# Fitting a minibinder to a phage minor tail protein

The surface this binder covers has two neighbouring parts. One is an exposed strand that offers a valine, an isoleucine and some open backbone, with acidic side chains nearby. The other is a patch where aromatic rings sit among polar and charged residues. Both belong to a minor tail protein from an unclassified member of the Caudoviricetes, the tailed phages.

Target sequence: MTATTARAGRYQDRALDIVKQTHRQDAAGQLEVLGAAPETLAVVLRDPVVTFAEDWAPYVQVSADGVAPVDAAELAKIDPRQAVQLEVKAGYVYDDGEADVQRLALVHLRSRRAVLPDGNMPLVGESAERLAQDAKWLPATITKTFPGVLEAMKFMVNYAQGHTDAVWITTVEPGWRPDLVTSVVLEQGTELWEPLAALALSAGLRLWADEDGAWNLAPKTTLAGVTAAFLKQGPNTTVKKVEDVLSREGWYNAAALTYQWKDAQGVEKSVVGTWSPAAPAGLDAGAGCRTYAADRPGPVSQWQANENARLTVANLSSRGWSYVVDSVAMYWLRPGMTVQVDLANGTTARHIVRRVAFQVAEGTMTVTTREPSNTEES

Starting minibinder, 67 residues: MKKYRRRLKRRYRKVRKRVKGNKRKERKVGKLLEYFLRKGKWVYDEGRLDYYERLFIKNAEEVVAEN

Computed backbone of the complex, before any changes:
């Protein structure tokens, strides 16, 4: 009995107990050179903020304040121009003294600003998409056929990471959708993130690099799932503030996606994918409609273009109703998870996490949500 | 939880034997193991552990099959 009930609300129950939110923070500098052993450098972190945002590239962004090492050799090793990673750990220390502190994020160091000789040292770290944004195709222009979408992405990420294979976490099968990758062109000077992002959009998928440095490829979550946390207003709860936001900013309920490309014979091709609400004129006329329009590279079929328009609307229409919740940190929360928001006025809603920012020193988080789809199929 | 870790390590050992001698693949499978052990620490739903084990197997087999 207790195991089933406790498991359904386990982390929420622990967060509601009289829990002292405490964390241990580690910053690990890791210099990785082909053929060289990695080195870990301890750095004391102050005020780390770790943010996970569903629509960001980079997906994970970290800021923290460190202290500059007095030793010149140690300071010199903290060099973001090299393969240096920053690890932030966070977690809980409970009233009985037990601790549950684990990696919150491992990211690539982007900048280190040190006030010398032993002053403040702000650090910025980002997930691996930024490596693909930094990388541009330097070899001669190639045109290549891949067995499927996943293989094409692995190829481009391998290049972007300095010819180093990535760890991939995906349900997408090898050889899936060869029709989308029959003629992948990489021109000299192309930023690798551009074709990666474009291919993901053409396939109707989300591509991101996570807090462990693994690359992920999966559909964006549109339906509510298992509730990962209960964010309840009221006395003696973990929630400190809730904003209830209704807005047209970033909200769209219709889409027109124009795909253009040249086929293997050099013939110009164009397909427009559309999606709109079921359209009795009174429902989508004037005031009730906002159309998203974009141009995208192909090739895609008419079916895929329409499906991509549907998925675009599912995502963008979800942004019209959001909660912004300040709470005691629940370090397991990530974009795509479902939360239940219980307002003091009796309103209850299940929303999908869109963004979570952890203020680790305070033991708090700010969660931004989006509305799940109504599950209507087209 | 102890059952999940034991099952995952069993799966890992089987795959590691199949990639023995290939340091790149050994490292990738090792990183997959570490990844799913960490994911298991943040469990909020029992069914997710079974899903994580299946996802480990699927992605580890892909490492084995790489050129």
């Amino acid at each position: 009995m207790t195991a089933t009930t406790a498991r359904a609300g386990r982390y929420q129950d622990r967060a509601l107990d009289i829990v002292k939110q405490t964390h241990r923070q580690d910053a690990a500098g890791q210099l990785e050179v082909l053929g060289a052993a990695p080195e870990t450098l301890a750095v004391v972190l102050r005020d780390p903020v770790v943010t996970f945002a569903e629509d960001w590239a980079p997906y994970v962004q970290v800021s923290a304040d460190g202290v500059a090492p007095v030793d010149a050799a140690e300071l010199a090793k903290i060099d973001p121009r090299q393969a240096v990673q920053l690890e932030v750990k966070a977690g809980y220390v409970y009233d009985d003294g037990e601790a549950d502190v684990q990696r919150l994020a491992l990211v690539h160091l982007r900048s280190r600003r040190a006030v010398l000789p032993d002053g403040n040292m702000p650090l910025v770290g980002e997930s691996a998409e930024r490596l693909a944004q930094d990388a541009k195709w330097l070899p001669a222009t190639i045109t290549k056929t891949f067995p499927g979408v996943l293989e094409a992405m692995k190829f481009m990420v391998n290049y972007a990471q300095g010819h180093t294979d990535a760890v991939w976490i995906t349900t997408v099968e090898p050889g899936w959708r060869p029709d989308l990758v029959t003629s992948v062109v990489l021109e000299q000077g192309t930023e690798l993130w551009e074709p990666l992002a474009a291919l993901a959009l053409s396939a109707g998928l989300r591509l991101w690099a996570d807090e462990d440095g693994a690359w992920n490829l999966a559909p964006k979550t549109t339906l509510a799932g298992v509730t990962a946390a209960f964010l309840k207003q009221g006395p003696n709860t973990t929630v400190k503030k809730v904003e209830d936001v209704l807005s047209r900013e970033g909200w769209y309920n219709a889409a027109a996606l124009t795909y253009q490309w040249k086929d293997a014979q050099g013939v110009e091709k164009s397909v427009v994918g559309t999606w709109s609400p079921a359209a009795p004129a009174g429902l989508d006329a004037g005031a009730g409609c906002r159309t998203y329009a974009a141009d995208r590279p192909g090739p895609v079929s008419q079916w895929q273009a329409n499906e991509n328009a549907r998925l675009t609307v599912a995502n963008l229409s979800s942004r019209g109703w959001s909660y912004v919740v300040d709470s005691v940190a629940m370090y397991w929360l990530r974009p795509g998870m479902t939360v239940q928001v219980d307002l003091a006025n009796g309103t209850t809603a299940r929303h999908i996490v869109r963004r979570v920012a952890f203020q680790v020193a305070e033991g708090t988080m700010t969660v931004t949500t989006r509305e799940p789809s109504n599950t209507e199929e087209s | 939880m102890k059952k999940y870790r034991r099952r995952l390590k069993r799966r890992y050992r089987k795959v590691r034997k199949r990639v023995k001698g290939n340091k790149r693949k050994e490292r990738k499978v090792g990183k997959l193991l570490e990844y799913f052990l960490r994911k298991g620490k943040w469990v909020y739903d029992e069914g997710r552990l079974d899903y994580y084990e299946r996802l480990f197997i699927k992605n580890a087999e892909e490492v084995v099959a790489e050129n």

Nothing here is measured in a lab: structures and outcomes alike are computed predictions.

In the starting design, the binder's helix 2 lies across target V167 and I169. The loop that follows places binder W42 against target Y331 and W332, and helix 3 hydrogen bonds to the backbone of target T170 and V172. Every swap is in the binder, and each variant is built on and compared with the current lead, the best design up to that point.

## The two ends of helix 2

Binder R24, on helix 2, only grazes target D165. Is the R24V variant predicted to hold the target more tightly?

Result: Seemingly yes, and it becomes the current lead. Valine grazes D165 much as arginine does, while elsewhere binder K41 loses a backbone hydrogen bond to target Y11 and binder E46 stops resting against target R7. These contacts do not explain the gain.

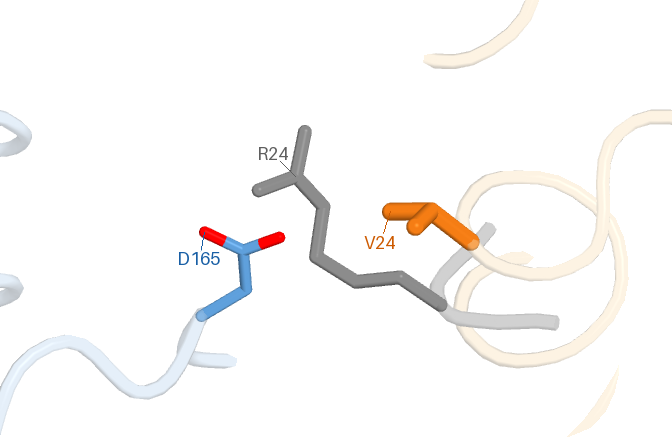
R24V beside target D165, with the old side chain in gray, the new one in orange and the target in blue. Throughout, dashed lines are the polar contacts of just the one model drawn; the description keeps to bonds found in a majority of the models.

At the other end of the helix, binder K41 leans on target Q102. Where does the K41R variant land in the predictions, relative to the current lead?

Result: Far below it, so lysine stays. Arginine keeps both the positive charge and the contact with Q102, but binder Y44 comes away from target W332. The bulkier tip may unsettle the adjoining loop in this design, though so small a change in contacts hardly accounts for the drop.

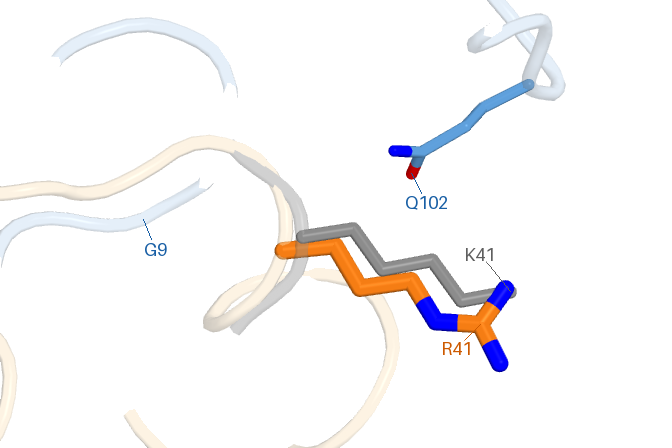
K41R with target G9 and Q102.

Binder K28, on helix 2, lies against target D165 and forms a salt bridge with it. In the binder's loop, V43 skims target R10, Y11 and Q12. Are K28L and V43T together predicted to harm or help the complex?

Result: They help, and both are carried forward. Leucine gives up the salt bridge but touches target V167 as well as D165, while threonine makes no lasting contact. Binder W42 loses a hydrogen bond to the backbone of target R103, and binder Y44 again parts from target W332, so that loss need not be costly. Extra nonpolar cover for V167 is a plausible source of the gain, but neither swap is tested alone.

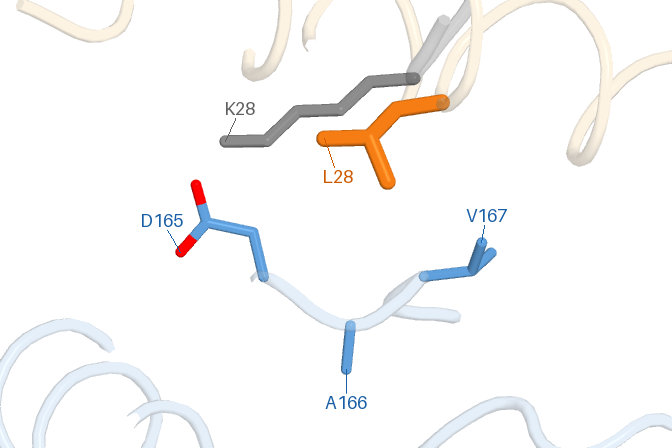
K28L with target D165, A166 and V167.

Near the end of helix 2, binder K39 pairs with target E211, and binder K41 now just brushes target R14 and Q102. Is predicted binding worse or better with K39R and K41L?

Result: Worse, and neither is kept. The arginine forms salt bridges with target D210, E211 and D212, while the leucine makes only glancing contacts, including target A8, G9 and Q102. Binder Y44 picks up target V226, A228 and M337, and binder N59 slips off target I169. Exposed salt bridges compete with water, so the new ones may be worth too little to offset the other changes.

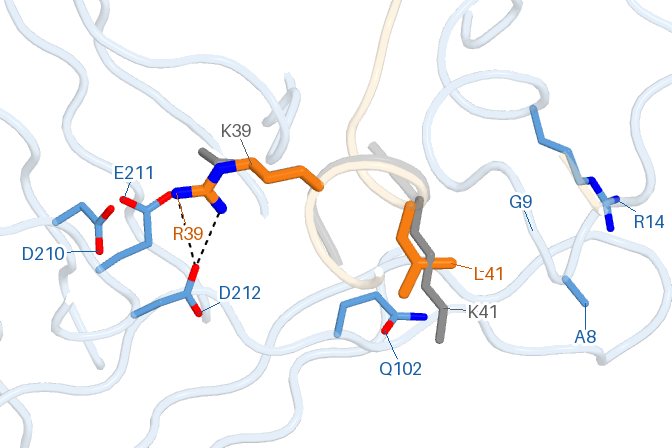
K41L and K39R with target residues including Q102, D210, E211 and D212.

Binder V24 still sits at the fringe of target D165. Is V24R, which restores the original arginine, expected to let the binder engage more strongly?

Result: No, about as strongly, so valine stays. This time the arginine makes a salt bridge with D165, perhaps because binder K28 is no longer there to claim it. Valine's earlier advantage appears to depend on the surrounding sequence.

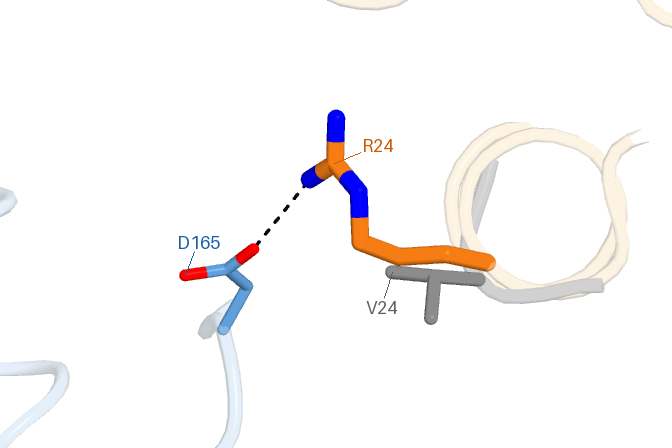
V24R beside target D165.

## The connecting loop and the middle of helix 2

Binder W42 nestles against target Q102, Y331 and W332. On helix 3, binder K58 hydrogen bonds to the backbone of target T170 and V172 and lies along T170, T171 and E173. Does a variant with W42Y and K58R retain less predicted affinity than the current lead?

Result: Yes, much less, and it is set aside. Tyrosine keeps target Q102 and W332 but misses Y331. Arginine trades the original hydrogen bonds for one to the backbone of target T171 and a salt bridge with E173. The smaller ring may fill the aromatic patch less well, or arginine may suit that stretch of backbone less than lysine's compact tip does.

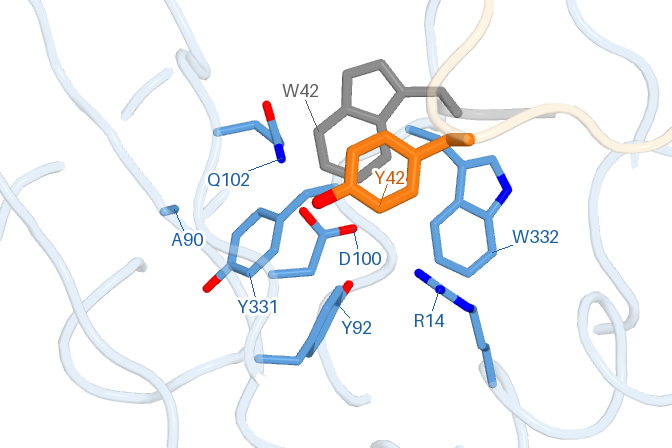
W42Y with target residues including Y92, Q102, Y331 and W332.

In the middle of helix 2, binder Y35 covers target I169, D210, D212 and A214 and hydrogen bonds to D210. Near the binder's C terminus, E66 forms a salt bridge with target K154. Does a variant with Y35G and E66A have a tighter modelled grip?

Result: Seemingly not; its grip loosens sharply, and the current lead stands. Glycine hardly reaches target D212, alanine has no steady partner, and the binder shifts on the target. Binder L28 loses target D165, binder K39 loses its salt bridge, and binder K58 loses its hydrogen bond to target T170. Glycine removes a large side chain and tends to destabilize helices, making it the likelier culprit, though E66A may contribute.

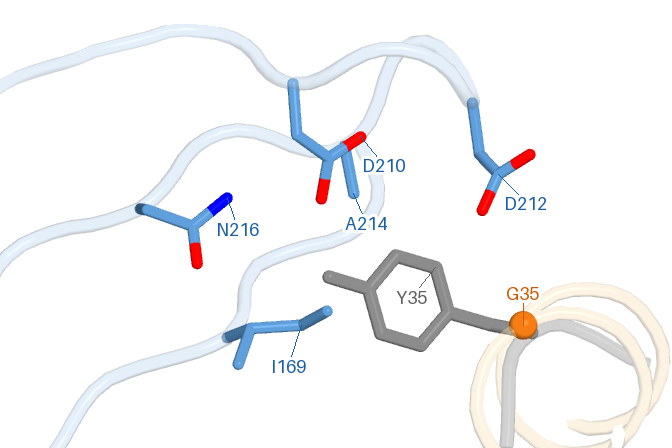
Y35G with target I169, D210, D212, A214 and N216.

Binder R38, on helix 2, forms a salt bridge with target D212 while resting against the like-charged target R103. In the loop, binder Y44 now lies on target Q12 and D13. Where is a variant with R38W and Y44K predicted to land against the current lead?

Result: Well below it, so both swaps are dropped. Tryptophan touches target E211 but cannot replace the salt bridge, and lysine only skims target D13. Losing a charge pair and an aromatic contact probably outweighs any relief from repulsion by target R103, though the two costs cannot be separated.

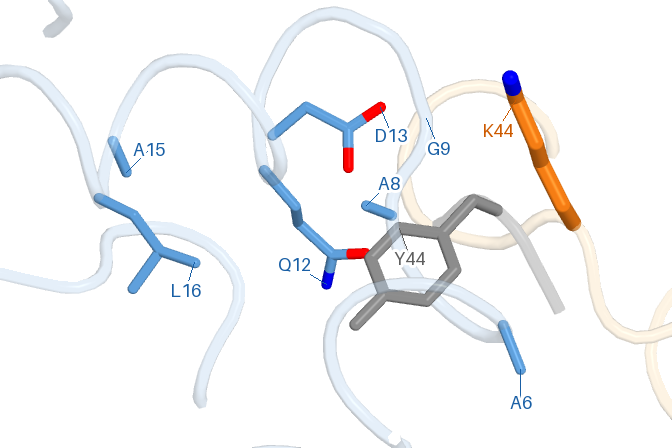
Y44K with target residues including A8, Q12 and D13.

Binder Y35 spans target I169 and the acidic loop around D212, while binder W42 meets target Q102, Y331 and W332. Are Y35R and W42F harmful or helpful to the computed complex?

Result: Very harmful, and neither is kept. The variant cannot be placed reliably on the target, so there are no new contacts to read. A charge beside nonpolar target I169 and a smaller ring at the aromatic patch are both possible causes.

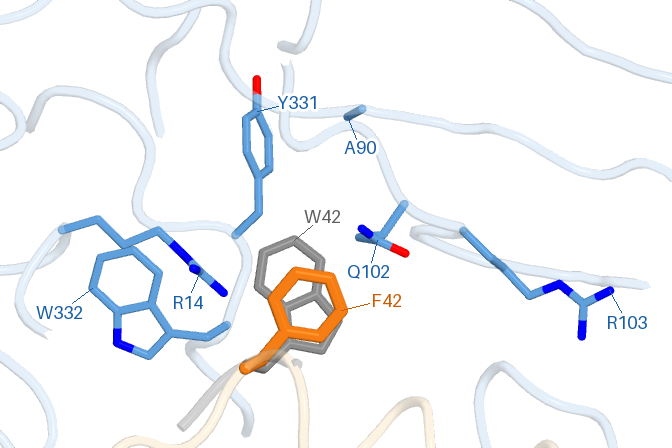
W42F, overlaid on the current lead's pose, with target residues including Q102, Y331 and W332.

## Helix 3 and the target's open backbone

On helix 3, binder N59 touches target I169 and hydrogen bonds to the backbone of T170. Binder K41 remains in light contact with target R14 and Q102. Is modelled binding worse or better with K41N and N59L?

Result: Worse, and the current lead is unchanged. Binder N41 settles against target Q102 and hydrogen bonds to it. Leucine keeps the contact with target I169, but its side chain cannot make a hydrogen bond. Binder K58 also gives up its backbone bonds and pairs with target E173, and binder Y35 loses its packing against target D210. The loss of helix 3's hydrogen bonds is a reasonable suspect, although the pair does not isolate it.

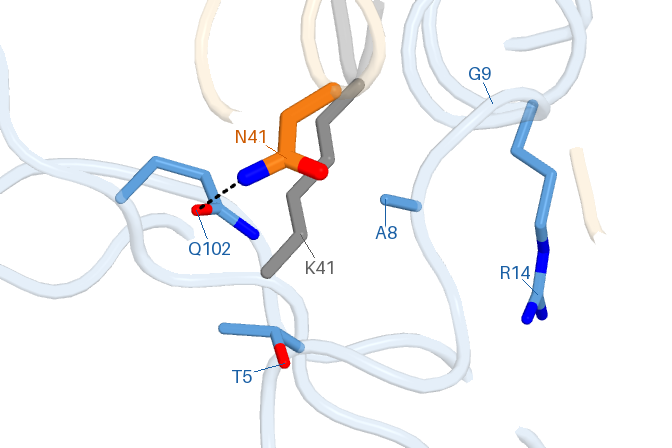
K41N with target T5, A8, G9, R14 and Q102.

One turn earlier on helix 3, binder L55 just reaches target I169, T170 and T171. Is L55F expected to make the binder engage more strongly?

Result: No, far less strongly, so leucine stays. Phenylalanine makes fuller contact with target I169 and T171, and binder Y44 gains a hydrogen bond to target R14, but binder N59 loses its contact with I169. The rigid ring may crowd its neighbour, adding contact at the expense of fit.

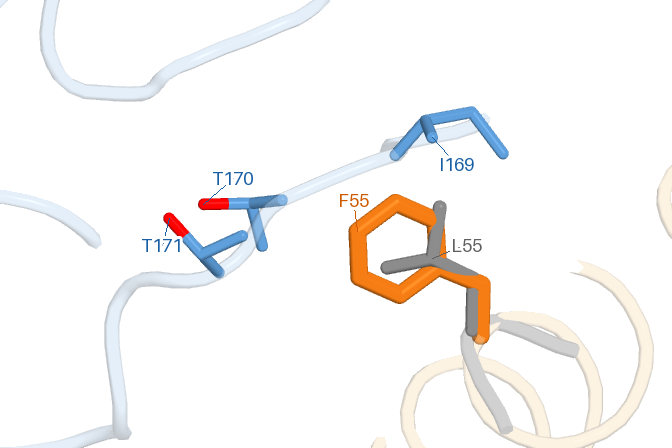
L55F with target I169, T170 and T171.

## The face of helix 2 and the rim of the site

Binder Y35 combines packing against target I169, D210, D212 and A214 with a hydrogen bond to D210, and binder Y44 rests on target Q12 and D13. Does a variant with Y35I and Y44F retain less computed affinity than the current lead?

Result: No, it holds more, and it becomes the current lead. Isoleucine keeps target I169 and D212, while phenylalanine moves over to target R14 and W332. Binder W42 gains a hydrogen bond to target D100, and binder K39 loses its salt bridge with target E211. The hydrogen bond to D210 is evidently dispensable here. A compact nonpolar group over I169, a better seated loop, or both could explain the gain.

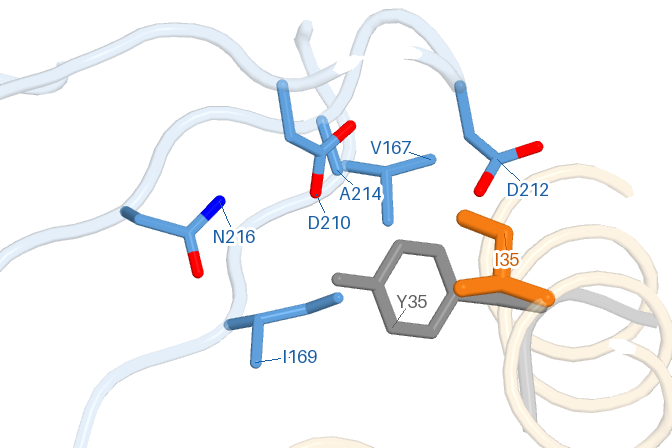
Y35I with target residues including I169, D210, D212 and A214.

Binder L28 covers target D165 and V167, and binder I35 sits on target I169 and D212. Is a variant with L28R and I35F predicted to hold on more tightly?

Result: Seemingly not; its grip is far looser, and both swaps are discarded. No dependable binding arrangement emerges, so contacts offer no explanation. Arginine may disrupt the nonpolar cover of target V167. Size alone is an unlikely objection to phenylalanine, since earlier leads accommodate tyrosine there.

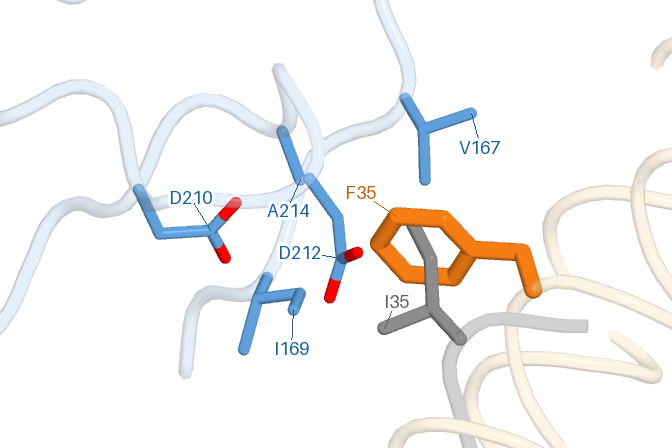
I35F with target V167, I169, D210, D212 and A214.

Binder R27 reaches from helix 2 to hydrogen bond with the backbone of target D165. Where do the predictions put the R27M variant relative to the current lead?

Result: On par, and arginine stays. Methionine has no consistent contact with the target, while binder F44 adds one with target A8. The hydrogen bond at this edge of the site probably contributes little.

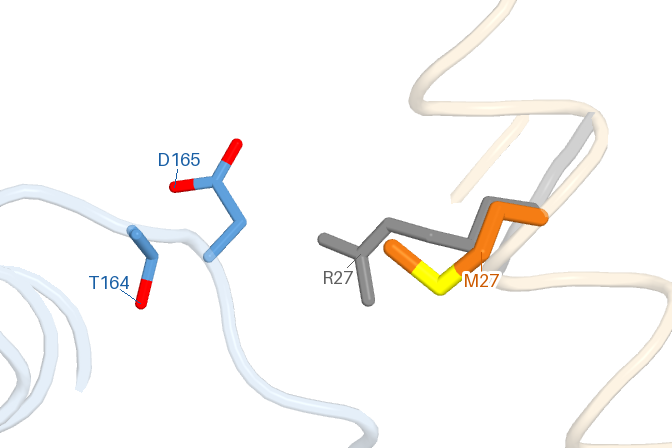
R27M beside target T164 and D165.

Binder K41 now forms a salt bridge with target D100 and leans on Q102. On helix 3, binder E62 touches target P174, close to the like-charged E173. Are K41R and E62V harmful or helpful to the predicted complex?

Result: Neither; they are roughly neutral and are not kept. Arginine preserves lysine's contacts and adds a hydrogen bond to the backbone of target V101. Valine keeps target P174 without the repulsion. However, binder K58 trades its backbone bonds for a salt bridge with target E173, and binder I35 loses target I169. Gains and losses may cancel. K41R's earlier heavy penalty may also depend on its surroundings, or be masked here by E62V.

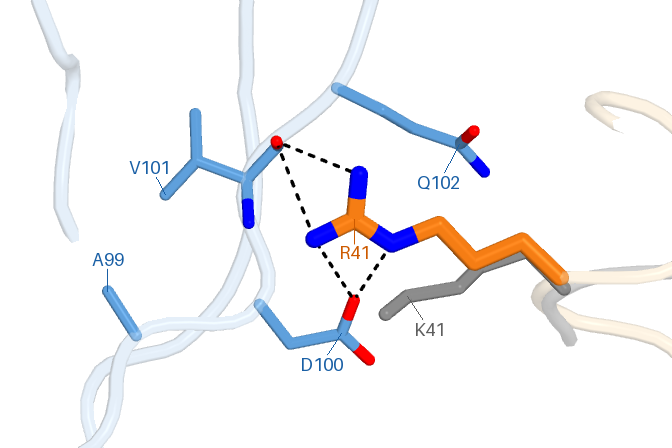
K41R with target A99, D100, V101 and Q102.

## The whole interface

The best design overall carries R24V, K28L, Y35I, V43T and Y44F. It is predicted to bind far better than the starting design, and its interface is modelled with confidence.

Final sequence: MKKYRRRLKRRYRKVRKRVKGNKVKERLVGKLLEIFLRKGKWTFDEGRLDYYERLFIKNAEEVVAEN

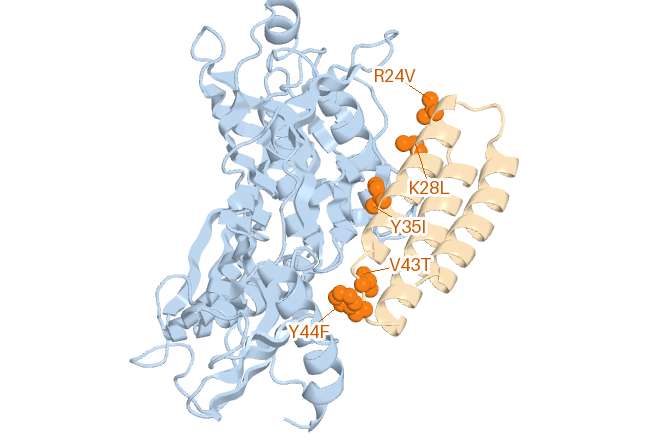
The final complex, with the target in pale blue, the binder in pale orange and the side chains that differ from the start as orange spheres.

## What this surface wants from a binder

The predictions favor a nonpolar face on helix 2, with binder L28, L32, I35 and F36 covering target V167 and I169, and binder R38 alongside to pair with target D212. In the loop, they favor tryptophan at binder position 42, reaching target D100, Y331 and W332, and phenylalanine at 44, against target R14 and W332. On helix 3, they favor leucine over an aromatic ring at binder position 55, with K58 and N59 donating hydrogen bonds to the target backbone around T170. Most of these preferences come from paired swaps or from contacts alone, so the credit for any one residue is tentative.

Binder positions 24 and 27 look more forgiving in the later designs, while lysine is the safest choice tried at 41. The predictions argue against glycine or arginine at 35, smaller rings at 42, and giving up R38 and the ring at 44 together. Extra salt bridges bring no reliable benefit: what the predictions favor is well-fitted nonpolar packing that leaves helix 3's hydrogen bonds to the target backbone intact.